# Side-chain replacements in an antibody Fv against phosphoribosylglycinamide formyltransferase

Our target is phosphoribosylglycinamide formyltransferase from *Clostridium estertheticum*, or possibly one domain of it.

Target sequence: MPIKEAVKIVMFKCDVSLTQLVHLLNEKYDCQDTIQNLEKKINKGTLKYREAEEIAEVLGYEIQWVKNRRLMC

Starting Fv, numbered sequentially along each chain: VH: EVQLVESGGGLVQPGGSLRLSCAASGFTDSRKLVHWVRQAPGKGLEWVASIRPSRGTTSYADSVKGRFTISADTSKNTAYLQMNSLRAEDTAVYYCARDGGRDSSGRSRIFAMAYWGQGTLVTVSS VL: DIQMTQSPSSLSASVGDRVTITCRASQSISFHLAWYQQKPGKAPKLLIYSSTSLLSGVPSRFSGSRSGTDFTLTISSLQPEDFATYYCQQNFLSPYTFGQGTKVEIK

The predicted pose of the binder on its target:
């Protein structure tokens, strides 16, 4: 699932607006983002992995790497 | 283990000033919020102010905005509350608190005030 | 500002009783609610974070639950050491407001 759609679905399920998400991230983590800048990163898929983890965590989710049993690395 | 020790409380006249200190020992993370929470005698808890030491970003309760200033010195692991234009209603025990880190599993962030000092009493009276 | 309405303000109970304390947020706070215990002359102590997560070292008789903006702290079988005042707090967005507190007293 693209990061844009994943973030949008999670925000909807949590009833969290983009404005609130920016505020949460700036209050809970060592970041200082604007609404416009965060929206741009989400839409363009330019979030760092750490940024995606922080978004997930503050909304009650975690990002997991699930082993593909058919495609063993 | 994090231990927090407040100091600087005392008796002050209305209109006066005090500076409270919150010294931390043990492991601290300057990226976690530090809070001041007060409790007037016989009353409930009231959040006063917070700071993220790494960024210096602050927030304040409306009841203290413009009169109180929260600050931090990361080199000393110490947070401060400068209280100016003190009023009788500022009389309270002032607690320093810090957000938790990860829980014992290492997976979940503790989004709450996990560490508290013993409190320091501020009395504003003529 | 997000207001936290806590009820009851006080209750009397006996050892072994099931005790329920409720807290309602004036708007959505997701899961970002904590419960604290405070005994006279002592600092508050964190019991539950993220509405349902029990802090390590807190007895399993304490539990938290959430339904929308309604939050509940339950003590399944009250012990002598549980007579204290309990506070909820939202930590979703500043100002990080507390409920008014619930004093649990010996009947």
């Amino acid at each position: 699932m693209p990061i844009k759609e994943a973030v949008k679905i999670v925000m909807f399920k949590c009833d969290v607006s983009l404005t609130q998400l920016v505020h949460l991230l700036n209050e809970k983590y060592d970041c200082q983002d604007t609404i416009q800048n965060l929206e741009k990163k989400i839409n363009k898929g330019t979030l760092k992995y750490r940024e995606a983890e922080e978004i997930a965590e503050v909304l009650g989710y975690e990002i997991q790497w699930v082993k593909n049993r058919r495609l063993m690395c | 283990e994090v231990q927090l020790v407040e100091s600087g409380g005392g008796l002050v006249q209305p209109g006066g000033s005090l500076r409270l200190s919150c010294a931390a020992s043990g492991f601290t993370d300057s990226r976690k919020l530090v809070h001041w929470v007060r409790q007037a005698p016989g009353k409930g808890l009231e959040w006063v102010a917070s700071i993220r030491p790494s960024r210096g970003t602050t927030s304040y309760a409306d009841s203290v905005k413009g009169r109180f200033t929260i600050s931090a010195d990361t080199s000393k692991n110490t947070a401060y509350l400068q209280m100016n234009s003190l009023r009788a209603e500022d009389t309270a025990v002032y607690y320093c608190a810090r957000d938790g880190g990860r829980d014992s599993s290492g997976r979940s962030r503790i989004f709450a005030m996990a560490y508290w000092g013993q409190g320091t009493l501020v009395t504003v009276s003529s | 500002d997000i207001q936290m309405t806590q009820s009851p303000s006080s209750l009397s109970a006996s050892v072994g009783d099931r005790v329920t304390i409720t807290c309602r947020a004036s708007q959505s706070i997701s899961f970002h609610l904590a419960w604290y215990q405070q005994k006279p002359g002592k600092a508050p102590k964190l019991l539950i974070y993220s509405s349902t997560s029990l802090l390590s070292g807190v007895p399993s008789r304490f539990s938290g639950s959430r339904s929308g903006t309604d939050f509940t702290l339950t003590i399944s079988s009250l012990q002598p050491e549980d007579f204290a005042t309990y506070y909820c707090q939202q930590n979703f967005l500043s100002p990080y407001t507390f409920g008014q507190g619930t004093k649990v007293e010996i009947k």

Every structure and outcome here comes from computation, and none has been measured.

## Round 1: Heavy-chain T57→Q

The heavy-chain T57→Q variant, modelled with the target, is seemingly no different as a binder. In CDR-H2, threonine only grazes target Q32, while the longer glutamine reaches it with a hydrogen bond. That bond may merely replace one to water. We keep the starting sequence as our working design.

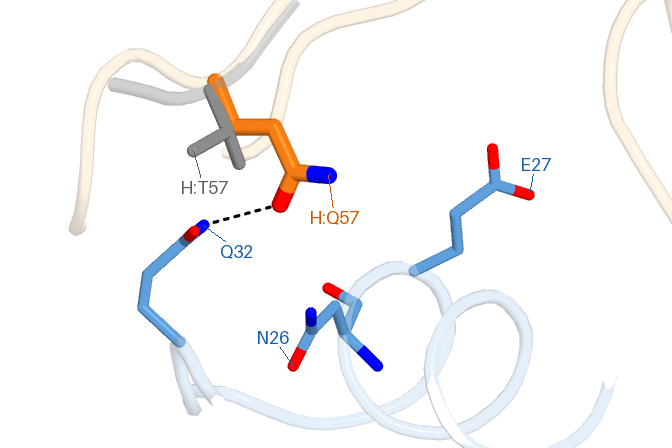
Heavy-chain T57→Q, with the old side chain gray, the new one orange, and target N26, E27 and Q32 blue. These views use one predicted model apiece and draw its polar contacts as dashes; the text goes by what most predictions agree on, which may be fewer bonds.

## Round 2: Heavy-chain F111→N

Should the binder carry heavy-chain F111→N, its predicted affinity falls sharply. This CDR-H3 ring lies against target K28, Y29, E57 and V58. Small, polar asparagine probably cannot fill that space, but the variant has no reliably modelled placement, so its contacts are unknown. We keep phenylalanine.

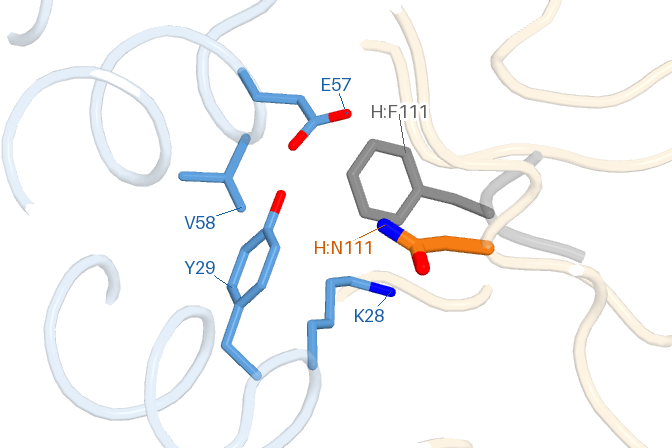
Heavy-chain F111→N with target K28, Y29, E57 and V58.

## Round 3: Heavy-chain F111→Q

Under heavy-chain F111→Q, computed affinity moves far downward. Again we have no trustworthy complex to inspect. Glutamine's extra length is no rescue, suggesting that this site needs the ring's broad nonpolar face. Phenylalanine stays.

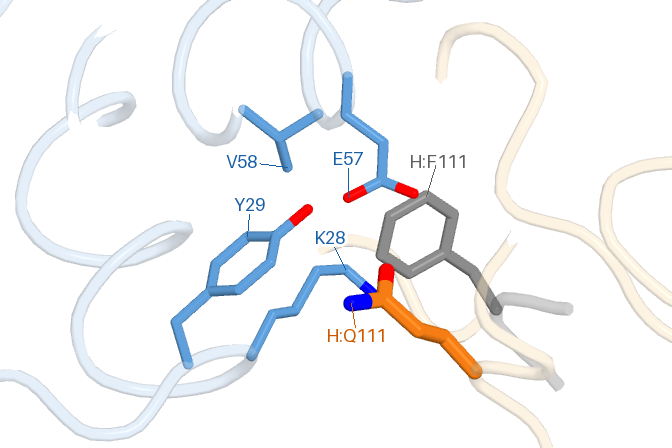
Heavy-chain F111→Q with target K28, Y29, E57 and V58.

## Round 4: Light-chain H32→Y

In the modelled complex, light-chain H32→Y is an affinity-enhancing change. The CDR-L1 histidine touches target V58 and hydrogen-bonds to its backbone. Tyrosine does the same while also reaching target L24 and K28, and the backbone of light-chain F92 gains a hydrogen bond to that lysine. The larger ring plausibly fills the site more completely. Tyrosine enters the working design.

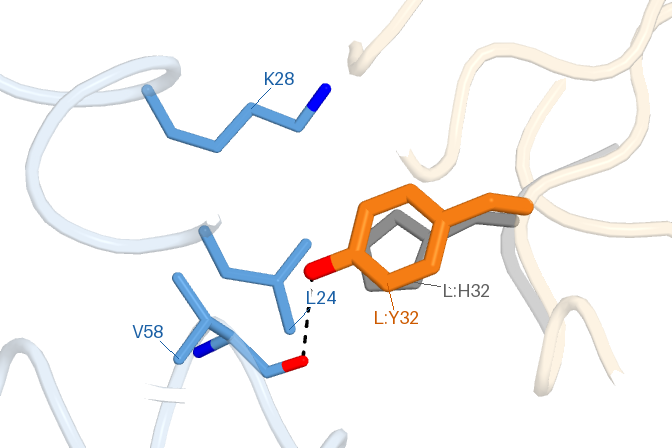
Light-chain H32→Y with target L24, K28 and V58.

## Round 5: Light-chain F92→M

For predicted binding, light-chain F92→M is detrimental. In CDR-L3, phenylalanine rests on Q20 and L24 of a target helix. Methionine keeps the L24 contact and its own backbone's bond to target K28, but loses Q20. A slim, flexible chain seems to cover this helix less well, so we keep the ring.

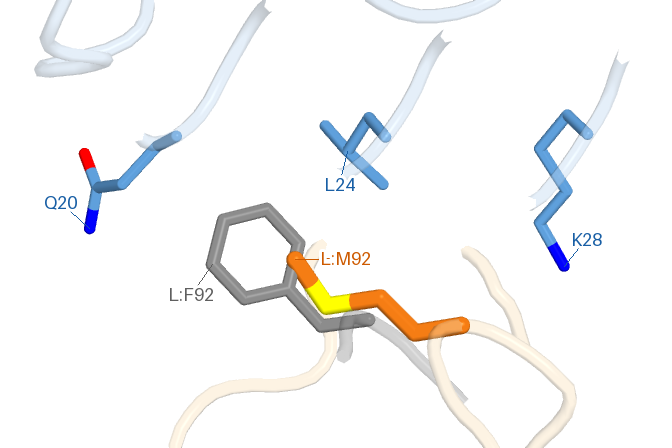
Light-chain F92→M with target Q20, L24 and K28.

## Round 6: Light-chain Y32→R

Now we look at light-chain Y32→R. The prediction: it greatly reduces binding. Arginine preserves the interactions with target V58 but gives up packing against L24 and K28, and puts positive charge beside that lysine. Lost packing and repulsion are both likely contributors. Elsewhere, heavy-chain R55 loses its salt bridge to target D30. Tyrosine stays.

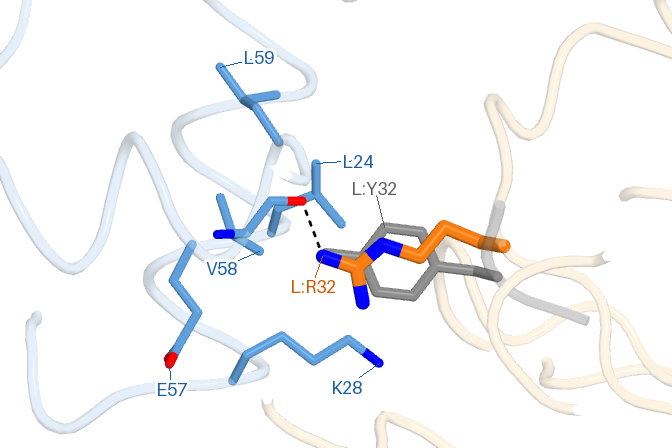
Light-chain Y32→R with target L24, K28, E57, V58 and L59.

## Round 7: Heavy-chain R52→L

Modelled with the target, the heavy-chain R52→L variant is seemingly a stronger binder. This CDR-H2 arginine hydrogen-bonds to the target backbone at N26, E27 and Y29 and leans on Y29 and D30. Leucine retains only the packing against Y29.

Why might giving up hydrogen bonds help? Nearby heavy-chain R55 trades its contacts with target D30 for packing and a backbone bond at N26. Perhaps that arrangement fits better, and leucine costs less to bury, though the contacts alone do not settle it. Leucine joins the working design.

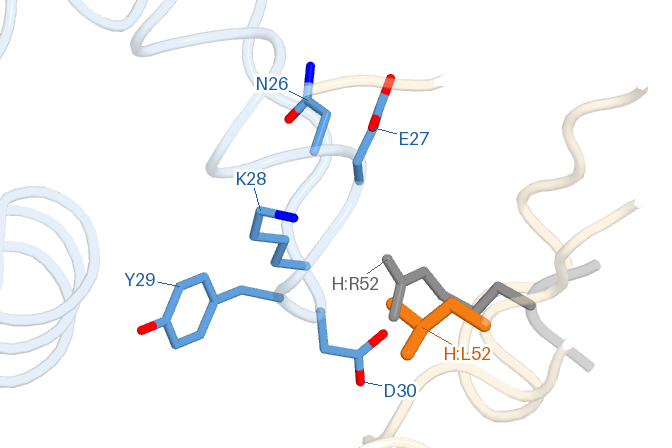
Heavy-chain R52→L with target N26, E27, K28, Y29 and D30.

## Round 8: Heavy-chain K32→R

Should the binder carry heavy-chain K32→R, its affinity is expected to hold steady. Neither side chain makes lasting contact with the target from this CDR-H1 position, and the charge is unchanged. We retain lysine.

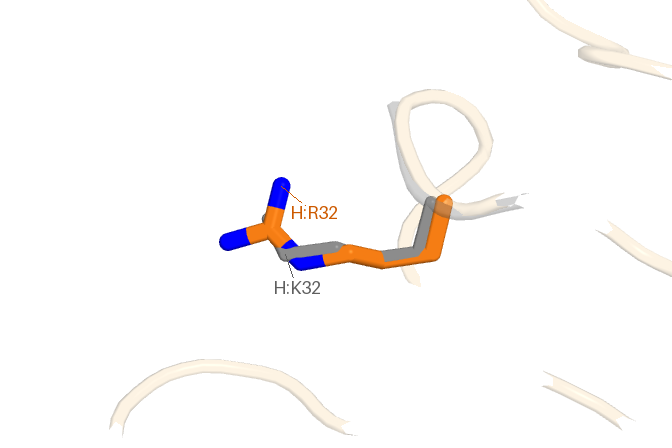
Heavy-chain K32→R, with no target residue near enough to draw.

## Round 9: Heavy-chain R109→E

Under heavy-chain R109→E, predicted affinity moves downward. This CDR-H3 arginine hydrogen-bonds to the backbone of target K28 and lies along K28 and E57. Glutamate loses the K28 contacts. It still touches E57 and bonds to it through its own backbone, but brings negative charges together, which probably adds a penalty. Arginine stays.

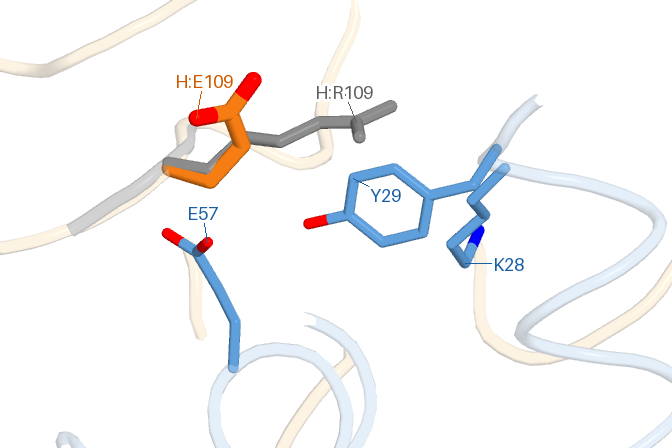
Heavy-chain R109→E with target K28, Y29 and E57.

## Round 10: Heavy-chain R109→F

In the computed complex, heavy-chain R109→F is an affinity-reducing change. Phenylalanine still meets target E57, without charge repulsion, but its ring cannot donate arginine's hydrogen bond to the K28 backbone. New light-chain bonds to target C14 and D15 apparently do not compensate. We keep arginine.

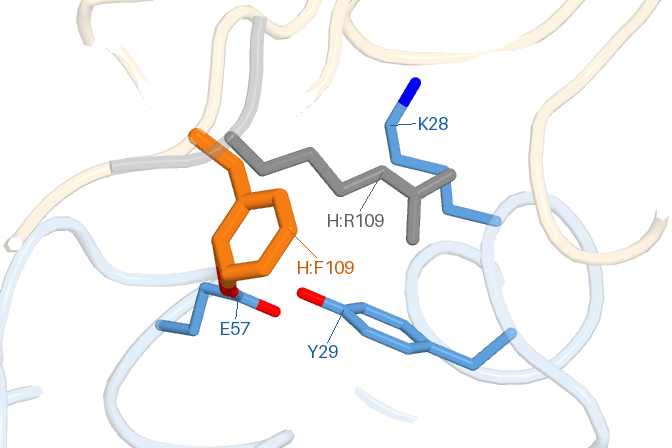
Heavy-chain R109→F with target K28, Y29 and E57.

## Round 11: Heavy-chain R55→L

For binding to the target, heavy-chain R55→L is predicted to be detrimental. From CDR-H2, arginine hydrogen-bonds to the target backbone at N26 and C31. Leucine settles against target D30, C31 and Q32 without those bonds. This loop appears to want a donor as well as packing, so the working design is unchanged.

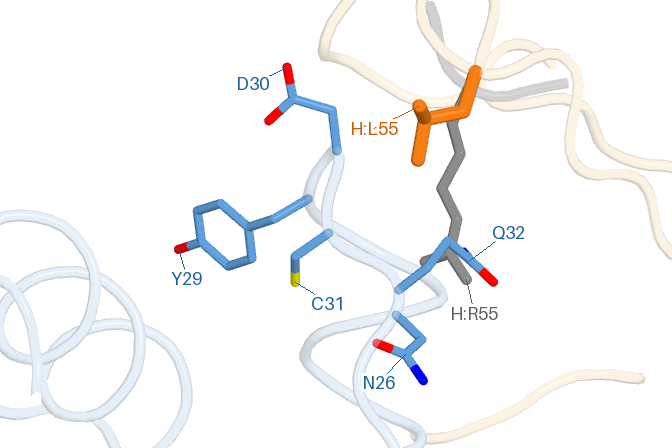
Heavy-chain R55→L with target N26, Y29, D30, C31 and Q32.

## Round 12: Heavy-chain R107→G

We turn to heavy-chain R107→G. The prediction: it does essentially nothing to binding. This CDR-H3 arginine only brushes target E62, and glycine makes no persistent contact. Opposite charges this loosely paired seem to contribute little. We leave the replacement behind.

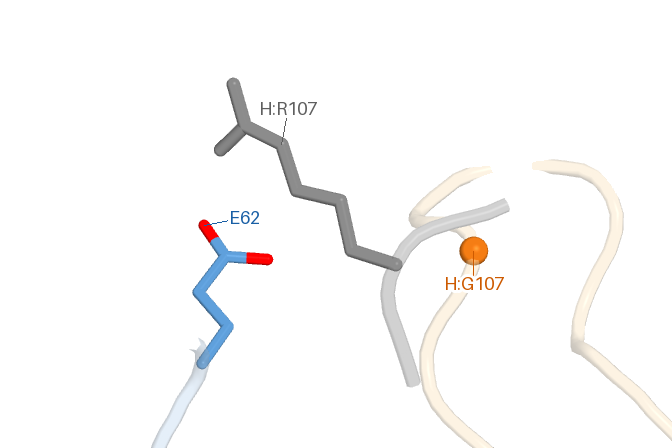
Heavy-chain R107→G with target E62.

## Round 13: Heavy-chain R109→W

The heavy-chain R109→W variant, as modelled, is seemingly a much weaker binder. Tryptophan hydrogen-bonds to target Y29 and E57 but misses the K28 backbone, while light-chain Y32 loses its packing against target V58. The bulky ring may disturb its neighbours.

Notice that glutamate, phenylalanine and tryptophan all forfeit arginine's hold on target K28, along with light-chain F92's bond to it. That shared loss could explain the pattern. Arginine remains.

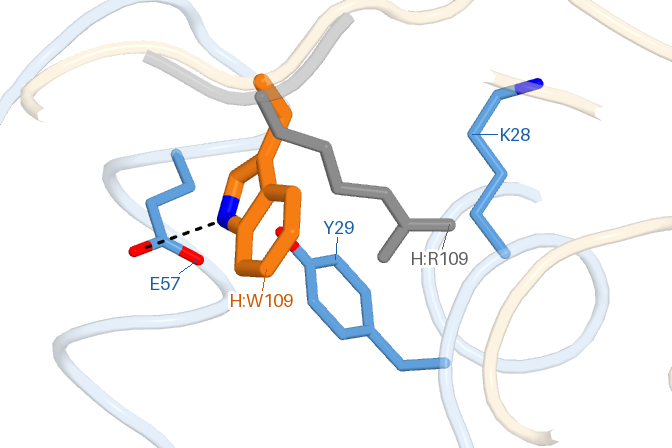
Heavy-chain R109→W with target K28, Y29 and E57.

## Round 14: Light-chain Y96→F

Should the binder carry light-chain Y96→F, its computed affinity falls. This CDR-L3 tyrosine hydrogen-bonds to target E27, whereas phenylalanine only rests against it. The replacement removes just the hydroxyl, pointing to that bond's value, although some contacts with target N26 and K28 also disappear. We keep tyrosine.

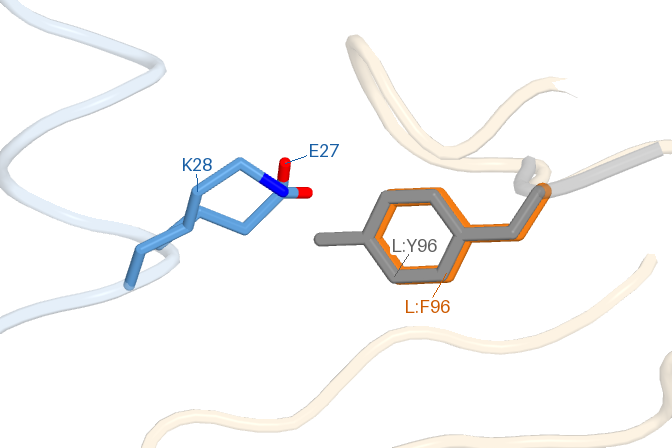
Light-chain Y96→F with target E27 and K28.

## Round 15: Light-chain S94→Y

Under light-chain S94→Y, modelled affinity moves steeply downward. In CDR-L3, serine hydrogen-bonds to target E27 through both backbone and side chain. Tyrosine offers only packing there. It has a hydroxyl too, but presumably holds it too far out to meet the carboxylate. Serine stays.

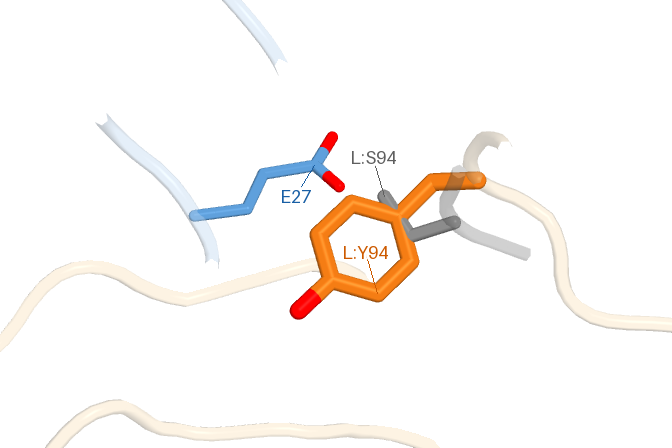
Light-chain S94→Y with target E27.

## Round 16: Light-chain F92→T

In the predicted complex, light-chain F92→T is a strongly affinity-reducing change. Its backbone still bonds to target K28, but the ring's contacts with V16, Q20 and L24 vanish. Methionine keeps some of that packing and suffers less, which suggests that coverage matters here. We retain phenylalanine.

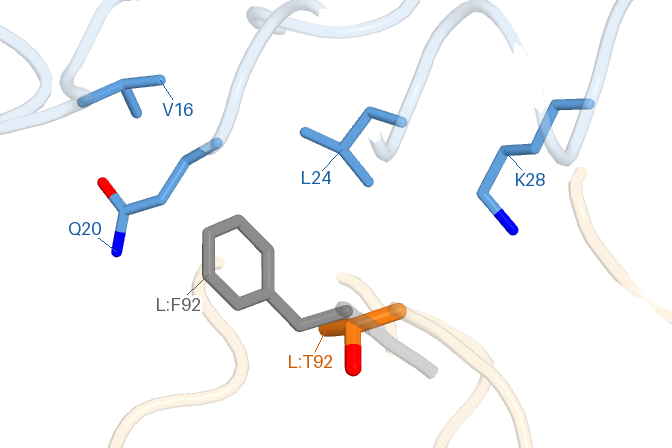
Light-chain F92→T with target V16, Q20, L24 and K28.

## Round 17: Light-chain F31→I

For computed binding, light-chain F31→I is severely detrimental. This CDR-L1 ring lies over target L59 and G60, where a helix gives way to a loop. Isoleucine makes no stable contact, and neighbouring light-chain Y32 loses its packing against target K28. Hydrophobicity without the ring's reach appears insufficient. Phenylalanine stays.

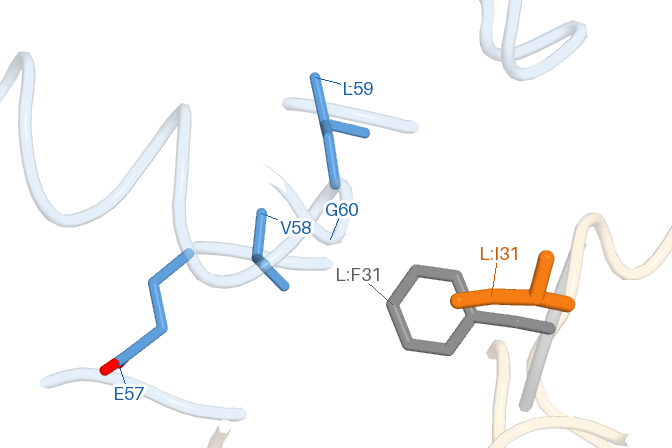
Light-chain F31→I with target E57, V58, L59 and G60.

## What this target wants from a binder

Our best design carries light-chain H32→Y and heavy-chain R52→L. It is predicted to bind far better than the start, with moderate confidence in the modelled interface.

Final sequence: VH: EVQLVESGGGLVQPGGSLRLSCAASGFTDSRKLVHWVRQAPGKGLEWVASILPSRGTTSYADSVKGRFTISADTSKNTAYLQMNSLRAEDTAVYYCARDGGRDSSGRSRIFAMAYWGQGTLVTVSS VL: DIQMTQSPSSLSASVGDRVTITCRASQSISFYLAWYQQKPGKAPKLLIYSSTSLLSGVPSRFSGSRSGTDFTLTISSLQPEDFATYYCQQNFLSPYTFGQGTKVEIK

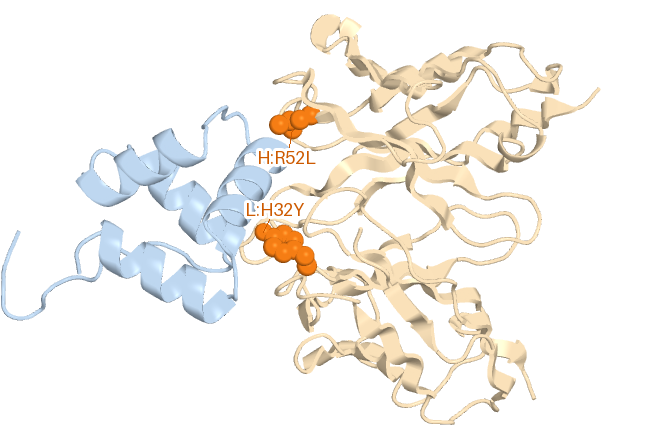
The whole final complex, with the target pale blue, the binder pale orange and side chains that differ from the start as orange spheres.

First, the predictions favor aromatic rings across the target's helices: light-chain F31 over L59 and G60, light-chain Y32 against L24, K28 and V58, light-chain F92 over Q20, L24 and nearby V16, and heavy-chain F111 against K28 and V58.

Second, they favor well-placed hydrogen-bond donors. Light-chain S94 and Y96 offer hydroxyls to target E27, heavy-chain R55 reaches the target backbone at N26 and C31, and heavy-chain R109 reaches it at K28. At heavy-chain position 52, however, they prefer leucine against target Y29.

They argue against swapping those rings for nonaromatic side chains, removing those donors, putting a bulky ring at light-chain position 94, or placing like charges beside target K28 or E57. The replacements tried at heavy-chain positions 32, 57 and 107, where the original side chains hardly meet the target, make little predicted difference.